The target is the RNase III domain of ribonuclease 3 from Nitrosomonas europaea, a member of an enzyme family that cuts double-stranded RNA. The site is a largely helical surface with adjoining loops, and the binder is an antibody Fv. All structures and binding outcomes here are computer predictions, not measurements.

Target sequence: YAVFLQKLGYTFKQPDLLREALTHRSLGFPNNERFEFLGDSVLNCAVSTLLFKRFPSLPEGDLTRLRANFVNQQALHRLASALGIGELILLGEGERKSGGHHRPSILANAVEAIIGAIYLESG

Starting Fv: VH: QVQLVQSGAEVKKPGASVKVSCKASGYDFILDLMNWVRQAPGQGLEWMGEIYPYKGDTYYDEKFQGRVTMTRDTSISTAYMELSRLRSDDTAVYYCAREEDGPDGGMDYWGQGTTVTVSS VL: DIQMTQSPSFLSASVGDRVTITCRASQSISSYLAWYQQKPEKAPKRLIYKASNLDSGVPSRFSGSGSGTEFTLTISSLQPEDFATYYCQQDSKKPKTFGQGTKLEIK

Predicted complex (target, then binder):
Amino acid sequence: YAVFLQKLGYTFKQPDLLREALTHRSLGFPNNERFEFLGDSVLNCAVSTLLFKRFPSLPEGDLTRLRANFVNQQALHRLASALGIGELILLGEGERKSGGHHRPSILANAVEAIIGAIYLESG
Amino acid sequence: QVQLVQSGAEVKKPGASVKVSCKASGYDFILDLMNWVRQAPGQGLEWMGEIYPYKGDTYYDEKFQGRVTMTRDTSISTAYMELSRLRSDDTAVYYCAREEDGPDGGMDYWGQGTTVTVSS
Amino acid sequence: DIQMTQSPSFLSASVGDRVTITCRASQSISSYLAWYQQKPEKAPKRLIYKASNLDSGVPSRFSGSGSGTEFTLTISSLQPEDFATYYCQQDSKKPKTFGQGTKLEIK
């Protein structure tokens, strides 16, 4: 956890938020699906804001295509791998046996869920 | 276009083994699950197990544990299911079915099926 | 293991009828259920994923609903091509399990 928290650059006041954000649906309820829902919106908003400011001459269509490259599953999977999320994800036994801790969708969704948890705590 | 093409029908004697192949095209083979499902004549669908081609992780239904082996060759985008110590009640159509990685779940593309007949 | 029970096992109906098929799980599967259609000597085809989402190219007369332990597939106005066997399948926990099937026949 310590190496992960240092890489993330955010310290949770409520550690249970992080635990829930790392909990896959294969463990039942509560799990990270609602955090993912929120985090998707937060991530898109944040990336849109950065692109708007960085590229003032780009038309909306180009901004939309560029944003998709930063927030797509492949990009989030790369981020999850860099953060070591696969070692921290909480999976049901069957999901873990079938390689769930390597699965791009599971890892990408966990990134979004962590973003959602950060937003809930810090606004 | 996602396509799964399975190997041809097989006739086997009890005690033998069968290996069914499933060649995938139209998607990134290593990123999506491959399920194996069988259907005995006049019966329903029976899930056998799955393989995640990325590192070859597998999960088998308990009914087939010890008799089934699921493998893949990522260089030719092909999954394999081998069933050993065949019995007459293993007579069925065997399907491979892709499960796209993501929240949707379920098997969105299916192979055409491979009929395996086990008879003495 | 999660048992999936479909009802009815057989259904006889006429073109234009509204048909409902029920699938019940032995424990909660949240919304992780798919519906499949299978015609004789063909591979199954997914109709519905995650309980209520229509797959691409599936006619809008098909709909799915439910969560937890009880789910329904509804065909609002049967067409001749809808006579087939229908299966539900849970994807909540492994092993993945199918219902026993519902054969829909023409009256």
């Amino acid at each position: 956890y310590a190496v992960f928290l240092q890489k993330l650059g955010y310290t949770f006041k409520q550690p249970d938020l992080l635990r829930e954000a790392l909990t896959h649906r294969s463990l039942g309820f509560p799990n990270n699906e609602r955090f993912e829902f929120l985090g998707d919106s937060v991530l898109n908003c944040a990336v849109s804001t950065l692109l708007f400011k960085r590229f003032p001459s780009l038309p909306e269509g180009d901004l939309t295509r560029l944003r998709a490259n930063f927030v797509n599953q492949q990009a989030l999977h790369r981020l999850a791998s860099a953060l070591g999320i696969g070692e921290l994800i909480l999976l049901g036994e069957g999901e873990r046996k079938s390689g769930g801790h390597h699965r791009p969708s599971i890892l990408a969704n966990a990134v979004e869920a962590i973003i959602g948890a950060i937003y809930l705590e810090s606004g | 276009q996602v396509q799964l093409v399975q190997s041809g029908a097989e006739v086997k004697k009890p005690g033998a083994s069968v290996k069914v192949s499933c060649k995938a095209s139209g998607y990134d083979f290593i990123l999506d699950l491959m399920n194996w499902v069988r259907q005995a004549p006049g019966q329903g669908l029976e899930w056998m197990g799955e393989i995640y081609p990325y590192k070859g992780d597998t999960y088998y239904d308990e009914k087939f544990q010890g008799r089934v082996t699921m493998t893949r060759d990522t260089s030719i985008s092909t999954a394999y299911m081998e069933l050993s110590r065949l019995r007459s009640d293993d007579t069925a159509v065997y399907y491979c079915a892709r499960e796209e990685d993501g929240p949707d779940g379920g098997m969105d593309y299916w192979g055409q099926g491979t009929t395996v007949t086990v008879s003495s | 293991d999660i048992q999936m029970t479909q009802s009815p096992s057989f259904l006889s109906a006429s073109v234009g009828d509204r048909v409902t098929i029920t699938c019940r799980a032995s424990q909660s599967i949240s919304s992780y259920l798919a519906w499949y259609q299978q015609k004789p000597e063909k591979a199954p085809k997914r109709l519905i994923y995650k309980a209520s989402n229509l797959d691409s190219g599936v006619p809008s007369r098909f709909s799915g609903s439910g969560s937890g332990t009880e789910f329904t597939l509804t065909i609002s106005s049967l067409q001749p091509e809808d006579f087939a066997t229908y299966y539900c399948q849970q994807d909540s926990k492994k092993p993945k399990t199918f219902g026993q099937g519902t054969k829909l026949e023409i009256k």

HC and LC mark the binder's heavy and light chains, each numbered sequentially. Initially, the second HC loop lies against the target between G94 and R103, the third reaches target Q73 and S105, and the LC meets target R25, E33, E95 and S98. Each trial is compared with the parent sequence, the best design up to that point.

Trial 1, HC D101L + LC D91E, comes out behind in the prediction. In the parent sequence, HC D101 hydrogen-bonds to target Q73 and S105, while LC D91 holds target R25 through a salt bridge and a backbone hydrogen bond. The variant cannot be placed reliably. Leucine has no polar side chain and glutamate moves the charge outward, so either could be responsible.

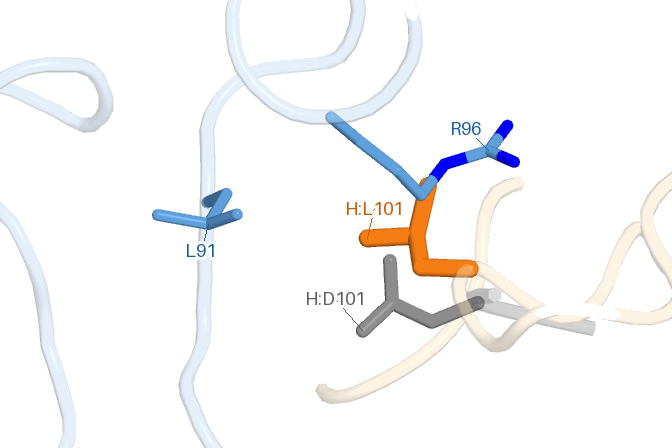
HC D101L near target L91 and R96, with the old binder overlaid on the new pose, the old side chain gray, the new one orange and target residues blue. Here and below, any dashes link polar atoms that lie close in one sampled model; the text follows the consensus of the predictions, so the two can differ.

Trial 2, HC L31I + HC L33F, is a predicted gain and becomes the parent sequence. In the first HC loop, position 31 gives up a marginal contact with target P104, while position 33 now rests against target S98 as well as R103. HC Y52 also gains a hydrogen bond to the backbone of target H102, and HC E99 a salt bridge to target R103. The neighboring loops may settle better, but neither replacement can be credited alone.

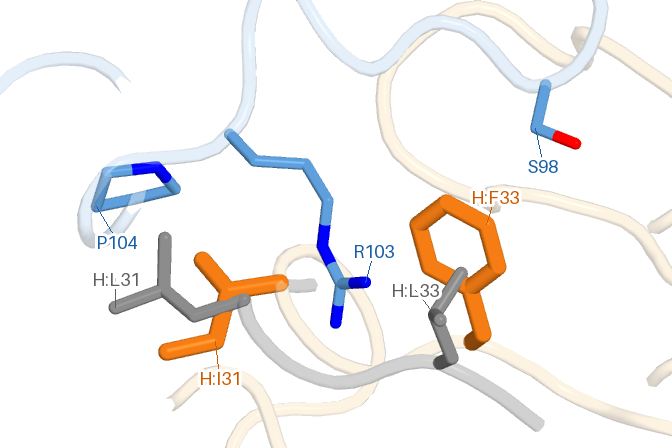
HC L31I + HC L33F with target S98, R103 and P104.

Trial 3, HC D101L alone, is strongly disfavored by the calculation. This aspartate in the third HC loop now pairs with target R103 in addition to bonding with Q73 and both the side chain and backbone of S105. Leucine is similar in size but can make none of those bonds, which probably explains why no dependable pose emerges.

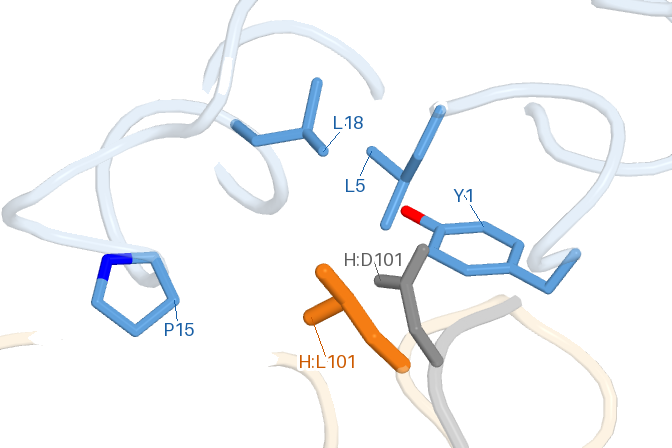
HC D101L near target Y1, L5, P15 and L18, with the old binder overlaid on the new pose.

Trial 4, HC D57T + HC D101W + LC S92Q + LC K94R, falls far behind in the prediction. Beforehand, HC D57 lies against target S98 and G99, LC S92 grazes target R25, and LC K94 bonds to target E95 and S98. The new arrangement is uncertain. Losing HC D101 could be explanation enough, so little is learned about the other replacements.

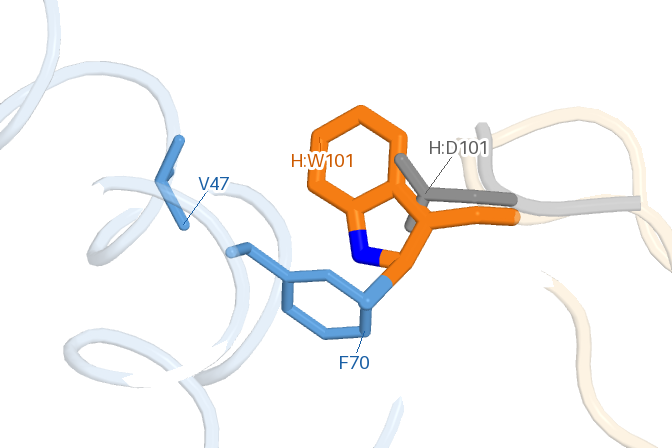
HC D101W near target V47 and F70, with the old binder superposed on the new pose.

Trial 5, HC T58Q + HC Y59W + HC D101W + LC S92Y, gives a large predicted loss. HC T58 and LC S92 only skim the target in the parent sequence, whereas HC Y59 leans on target G94 and K97. Added bulk might crowd the interface, but the modelled complex is too doubtful to tell, and the aspartate's bonds are again unavailable.

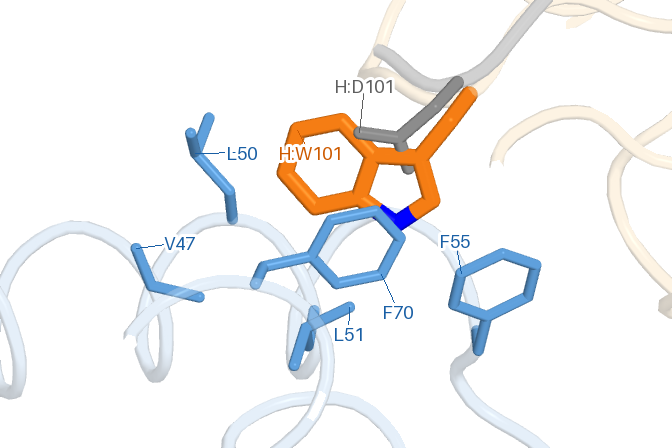
HC D101W near target V47, L50, L51, F55 and F70, with the old binder overlaid on the new pose.

Trial 6, LC Y32Q, is inferior by the score. This tyrosine in the first LC loop lies against target R25 and hydrogen-bonds to target E33. Glutamine can form hydrogen bonds too, but is shorter and offers arginine no aromatic face. That is a plausible cause, although the variant's own contacts are unresolved.

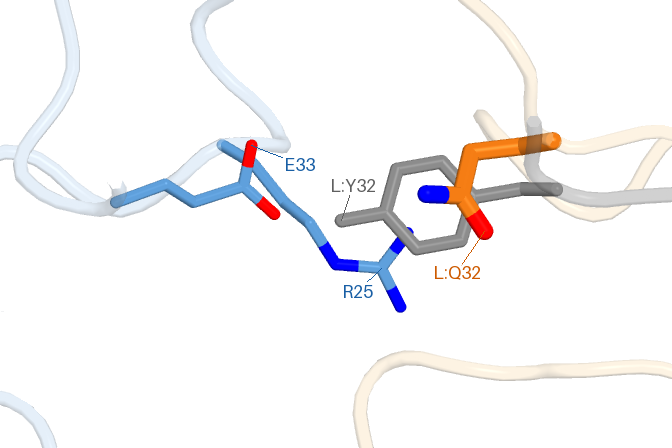
LC Y32Q with target R25 and E33.

In trial 7, HC D101W + LC K94N, the calculation heavily disfavors the variant. Both replacements remove a charge that has a partner: HC D101 pairs with target R103, and LC K94 with target E95. No trustworthy pose results, and any cost of the asparagine cannot be separated from that of the tryptophan.

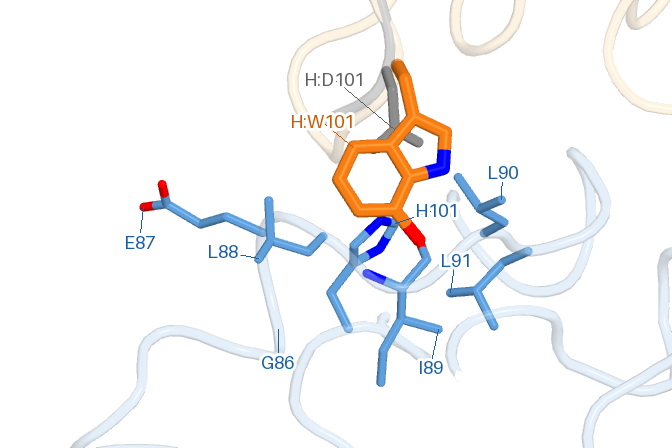
HC D101W near target G86 through L91 and H101, with the old binder superposed on the new pose.

Trial 8, HC Y52F, comes out about level in the prediction, so tyrosine stays. Phenylalanine keeps the packing against target G99, H102 and R103 but loses the hydrogen bond to the H102 backbone. The ring therefore seems to do most of the work at this position in the second HC loop.

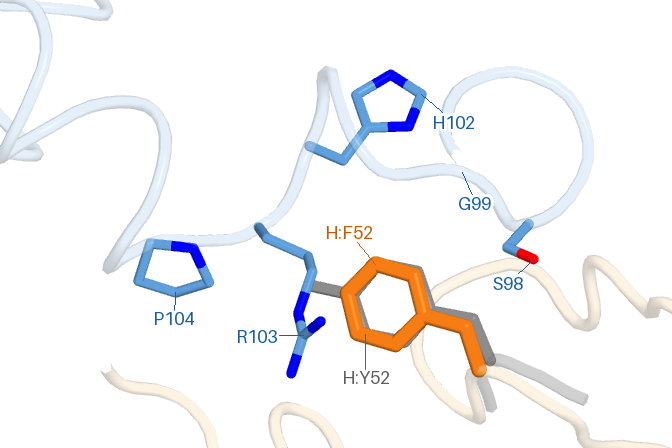
HC Y52F with target S98, G99, H102, R103 and P104.

Trial 9, HC Y54S, is far inferior by the score. In the same loop, HC Y54 rests against target H102, and with serine the Fv finds no convincing placement. A small side chain presumably cannot cover the histidine ring, suggesting that this modest-looking contact matters considerably.

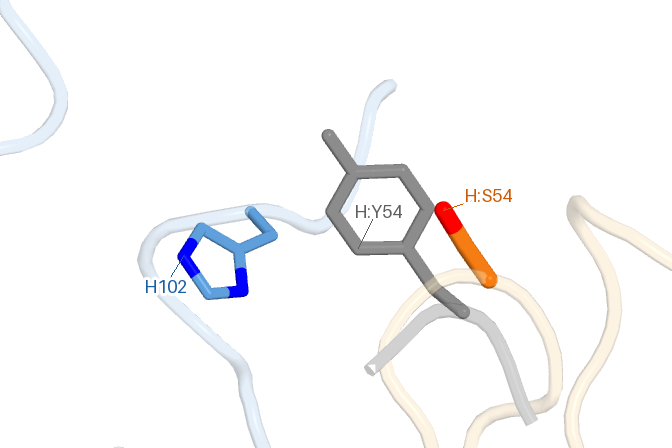
HC Y54S with target H102.

Trial 10, HC Y54S + HC D101F, brings a large predicted loss. It removes both the ring beside target H102 and the carboxylate serving target Q73, R103 and S105, and the pose is again unreliable. Phenylalanine, like leucine and tryptophan, is probably a poor match for those polar partners.

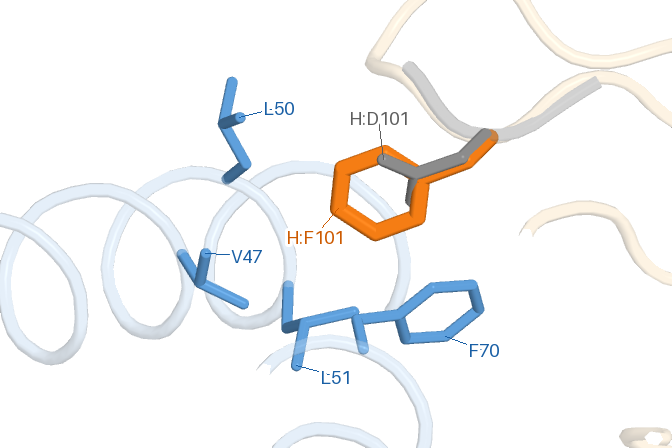
HC D101F near target V47, L50, L51 and F70, with the old binder overlaid on the new pose.

Trial 11, HC E99Y, ends up far behind in the prediction. The glutamate, at the start of the third HC loop, forms a salt bridge with target R103. Tyrosine removes the charge and adds a bulky ring. Without a credible new structure, lost pairing and disturbed loop packing both remain possible causes.

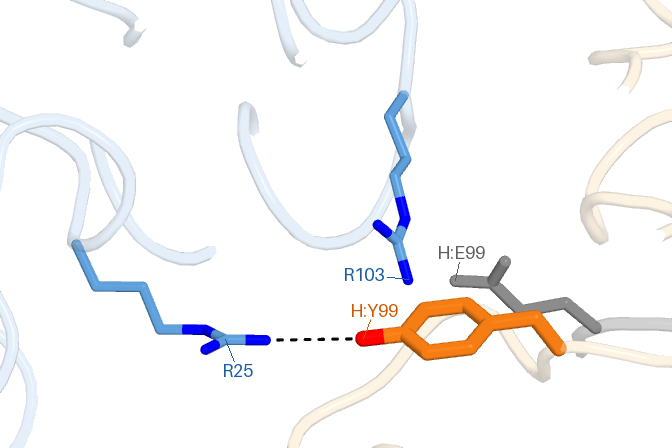
HC E99Y with target R25 and R103.

Trial 12, HC P103D, is favored by the calculation and is carried forward. Neither proline nor aspartate makes a lasting target contact here, but neighboring HC D104 gains a salt bridge to target R25. The benefit may be indirect: removing proline frees the backbone of the third HC loop, and extra negative charge could suit an arginine-bearing site.

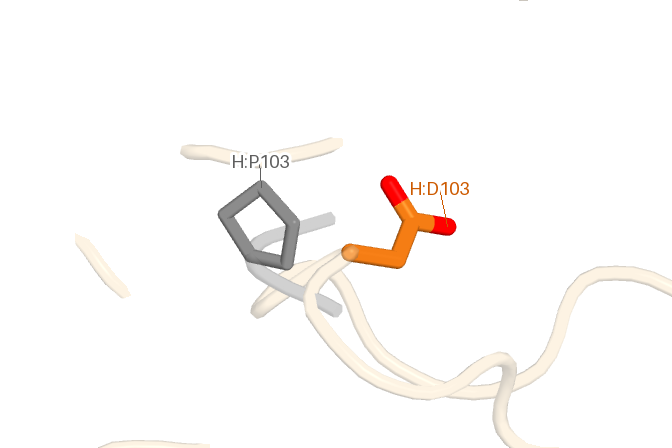
HC P103D, with no target residue close enough to be drawn.

Trial 13, HC T58A + HC G102S + LC S92Q + LC K94R, comes out ahead in the prediction and becomes the parent sequence. In the third LC loop, Q92 hydrogen-bonds to the backbone of target R25, a residue the shorter serine only brushes. LC R94 keeps lysine's bonds to target E95 and S98 and adds packing against G94 and E95. HC position 58 stays marginal beside target K97, while HC S102 trades glycine's backbone hydrogen bond to target S105 for faint contact with R103 and S105.

Elsewhere, HC D103 now packs against and hydrogen-bonds to target H24, and its backbone bonds to target R25. HC D104 loses its salt bridge, and HC F33 leaves target S98. The new contacts apparently outweigh the lost ones, though no single replacement is isolated. Both LC replacements also appear in trial 4, a reminder that a losing combination does not condemn every member.

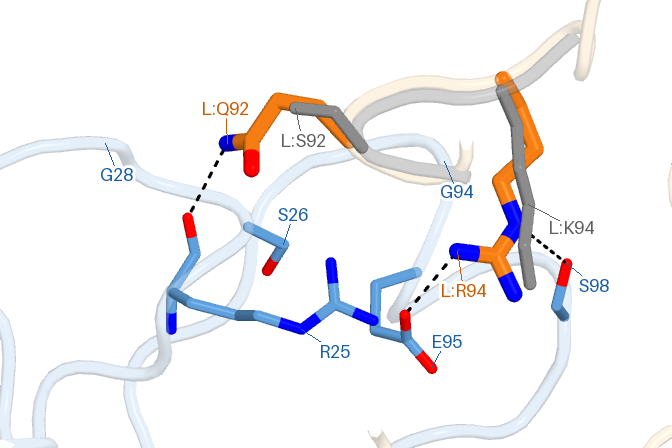
LC S92Q + LC K94R with target R25, S26, G28, G94, E95 and S98.

Trial 14, HC F33L, is slightly superior by the score and is kept. The restored leucine packs against target R103, as phenylalanine does. HC E99 loses its salt bridge to that arginine and LC R94 brings a like charge near it, so the contacts do not explain the small gain. An aromatic ring appears unnecessary here in this background.

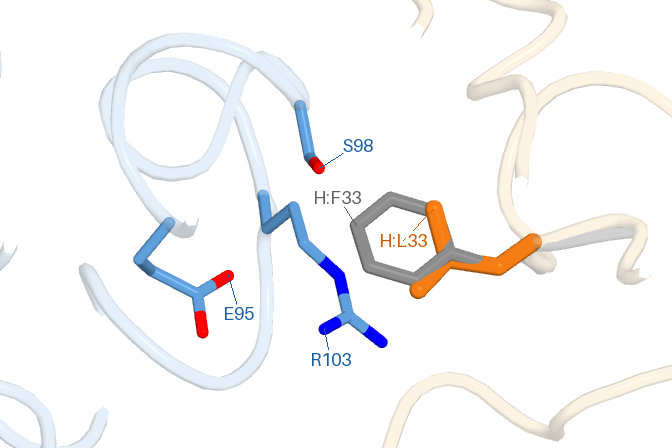
HC F33L with target E95, S98 and R103.

This last variant is the best overall, far ahead of the start in the prediction and with a confidently modelled interface. It carries HC L31I + HC T58A + HC G102S + HC P103D + LC S92Q + LC K94R.

Final Fv: VH: QVQLVQSGAEVKKPGASVKVSCKASGYDFIIDLMNWVRQAPGQGLEWMGEIYPYKGDAYYDEKFQGRVTMTRDTSISTAYMELSRLRSDDTAVYYCAREEDSDDGGMDYWGQGTTVTVSS VL: DIQMTQSPSFLSASVGDRVTITCRASQSISSYLAWYQQKPEKAPKRLIYKASNLDSGVPSRFSGSGSGTEFTLTISSLQPEDFATYYCQQDQKRPKTFGQGTKLEIK

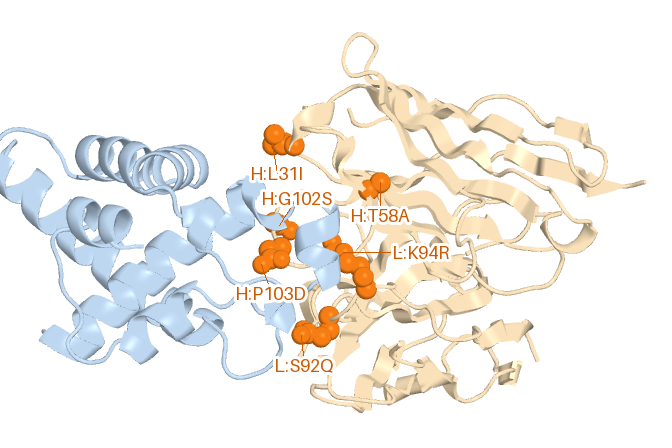
The whole final complex, with the target pale blue, the binder pale orange and side chains that differ from the start as orange spheres.

The predictions favor a binder that meets this target's arginines with acids: HC D101 at target R103, where it also bonds to Q73 and S105, and HC D103 and LC D91 at target R25, where both form salt bridges in the final model. They favor rings at HC 52 and HC 54 around target H102, with the hydroxyl at 52 dispensable, and tyrosine at LC 32 between target R25 and E33. Leucine suffices at HC 33. As part of a combination, they also favor glutamine at LC 92 reaching the target R25 backbone and arginine at LC 94 facing target E95.

The calculation disfavors hydrophobic side chains at HC 101, serine at HC 54, glutamine at LC 32 and tyrosine at HC 99, even though the final design does without the HC E99 salt bridge.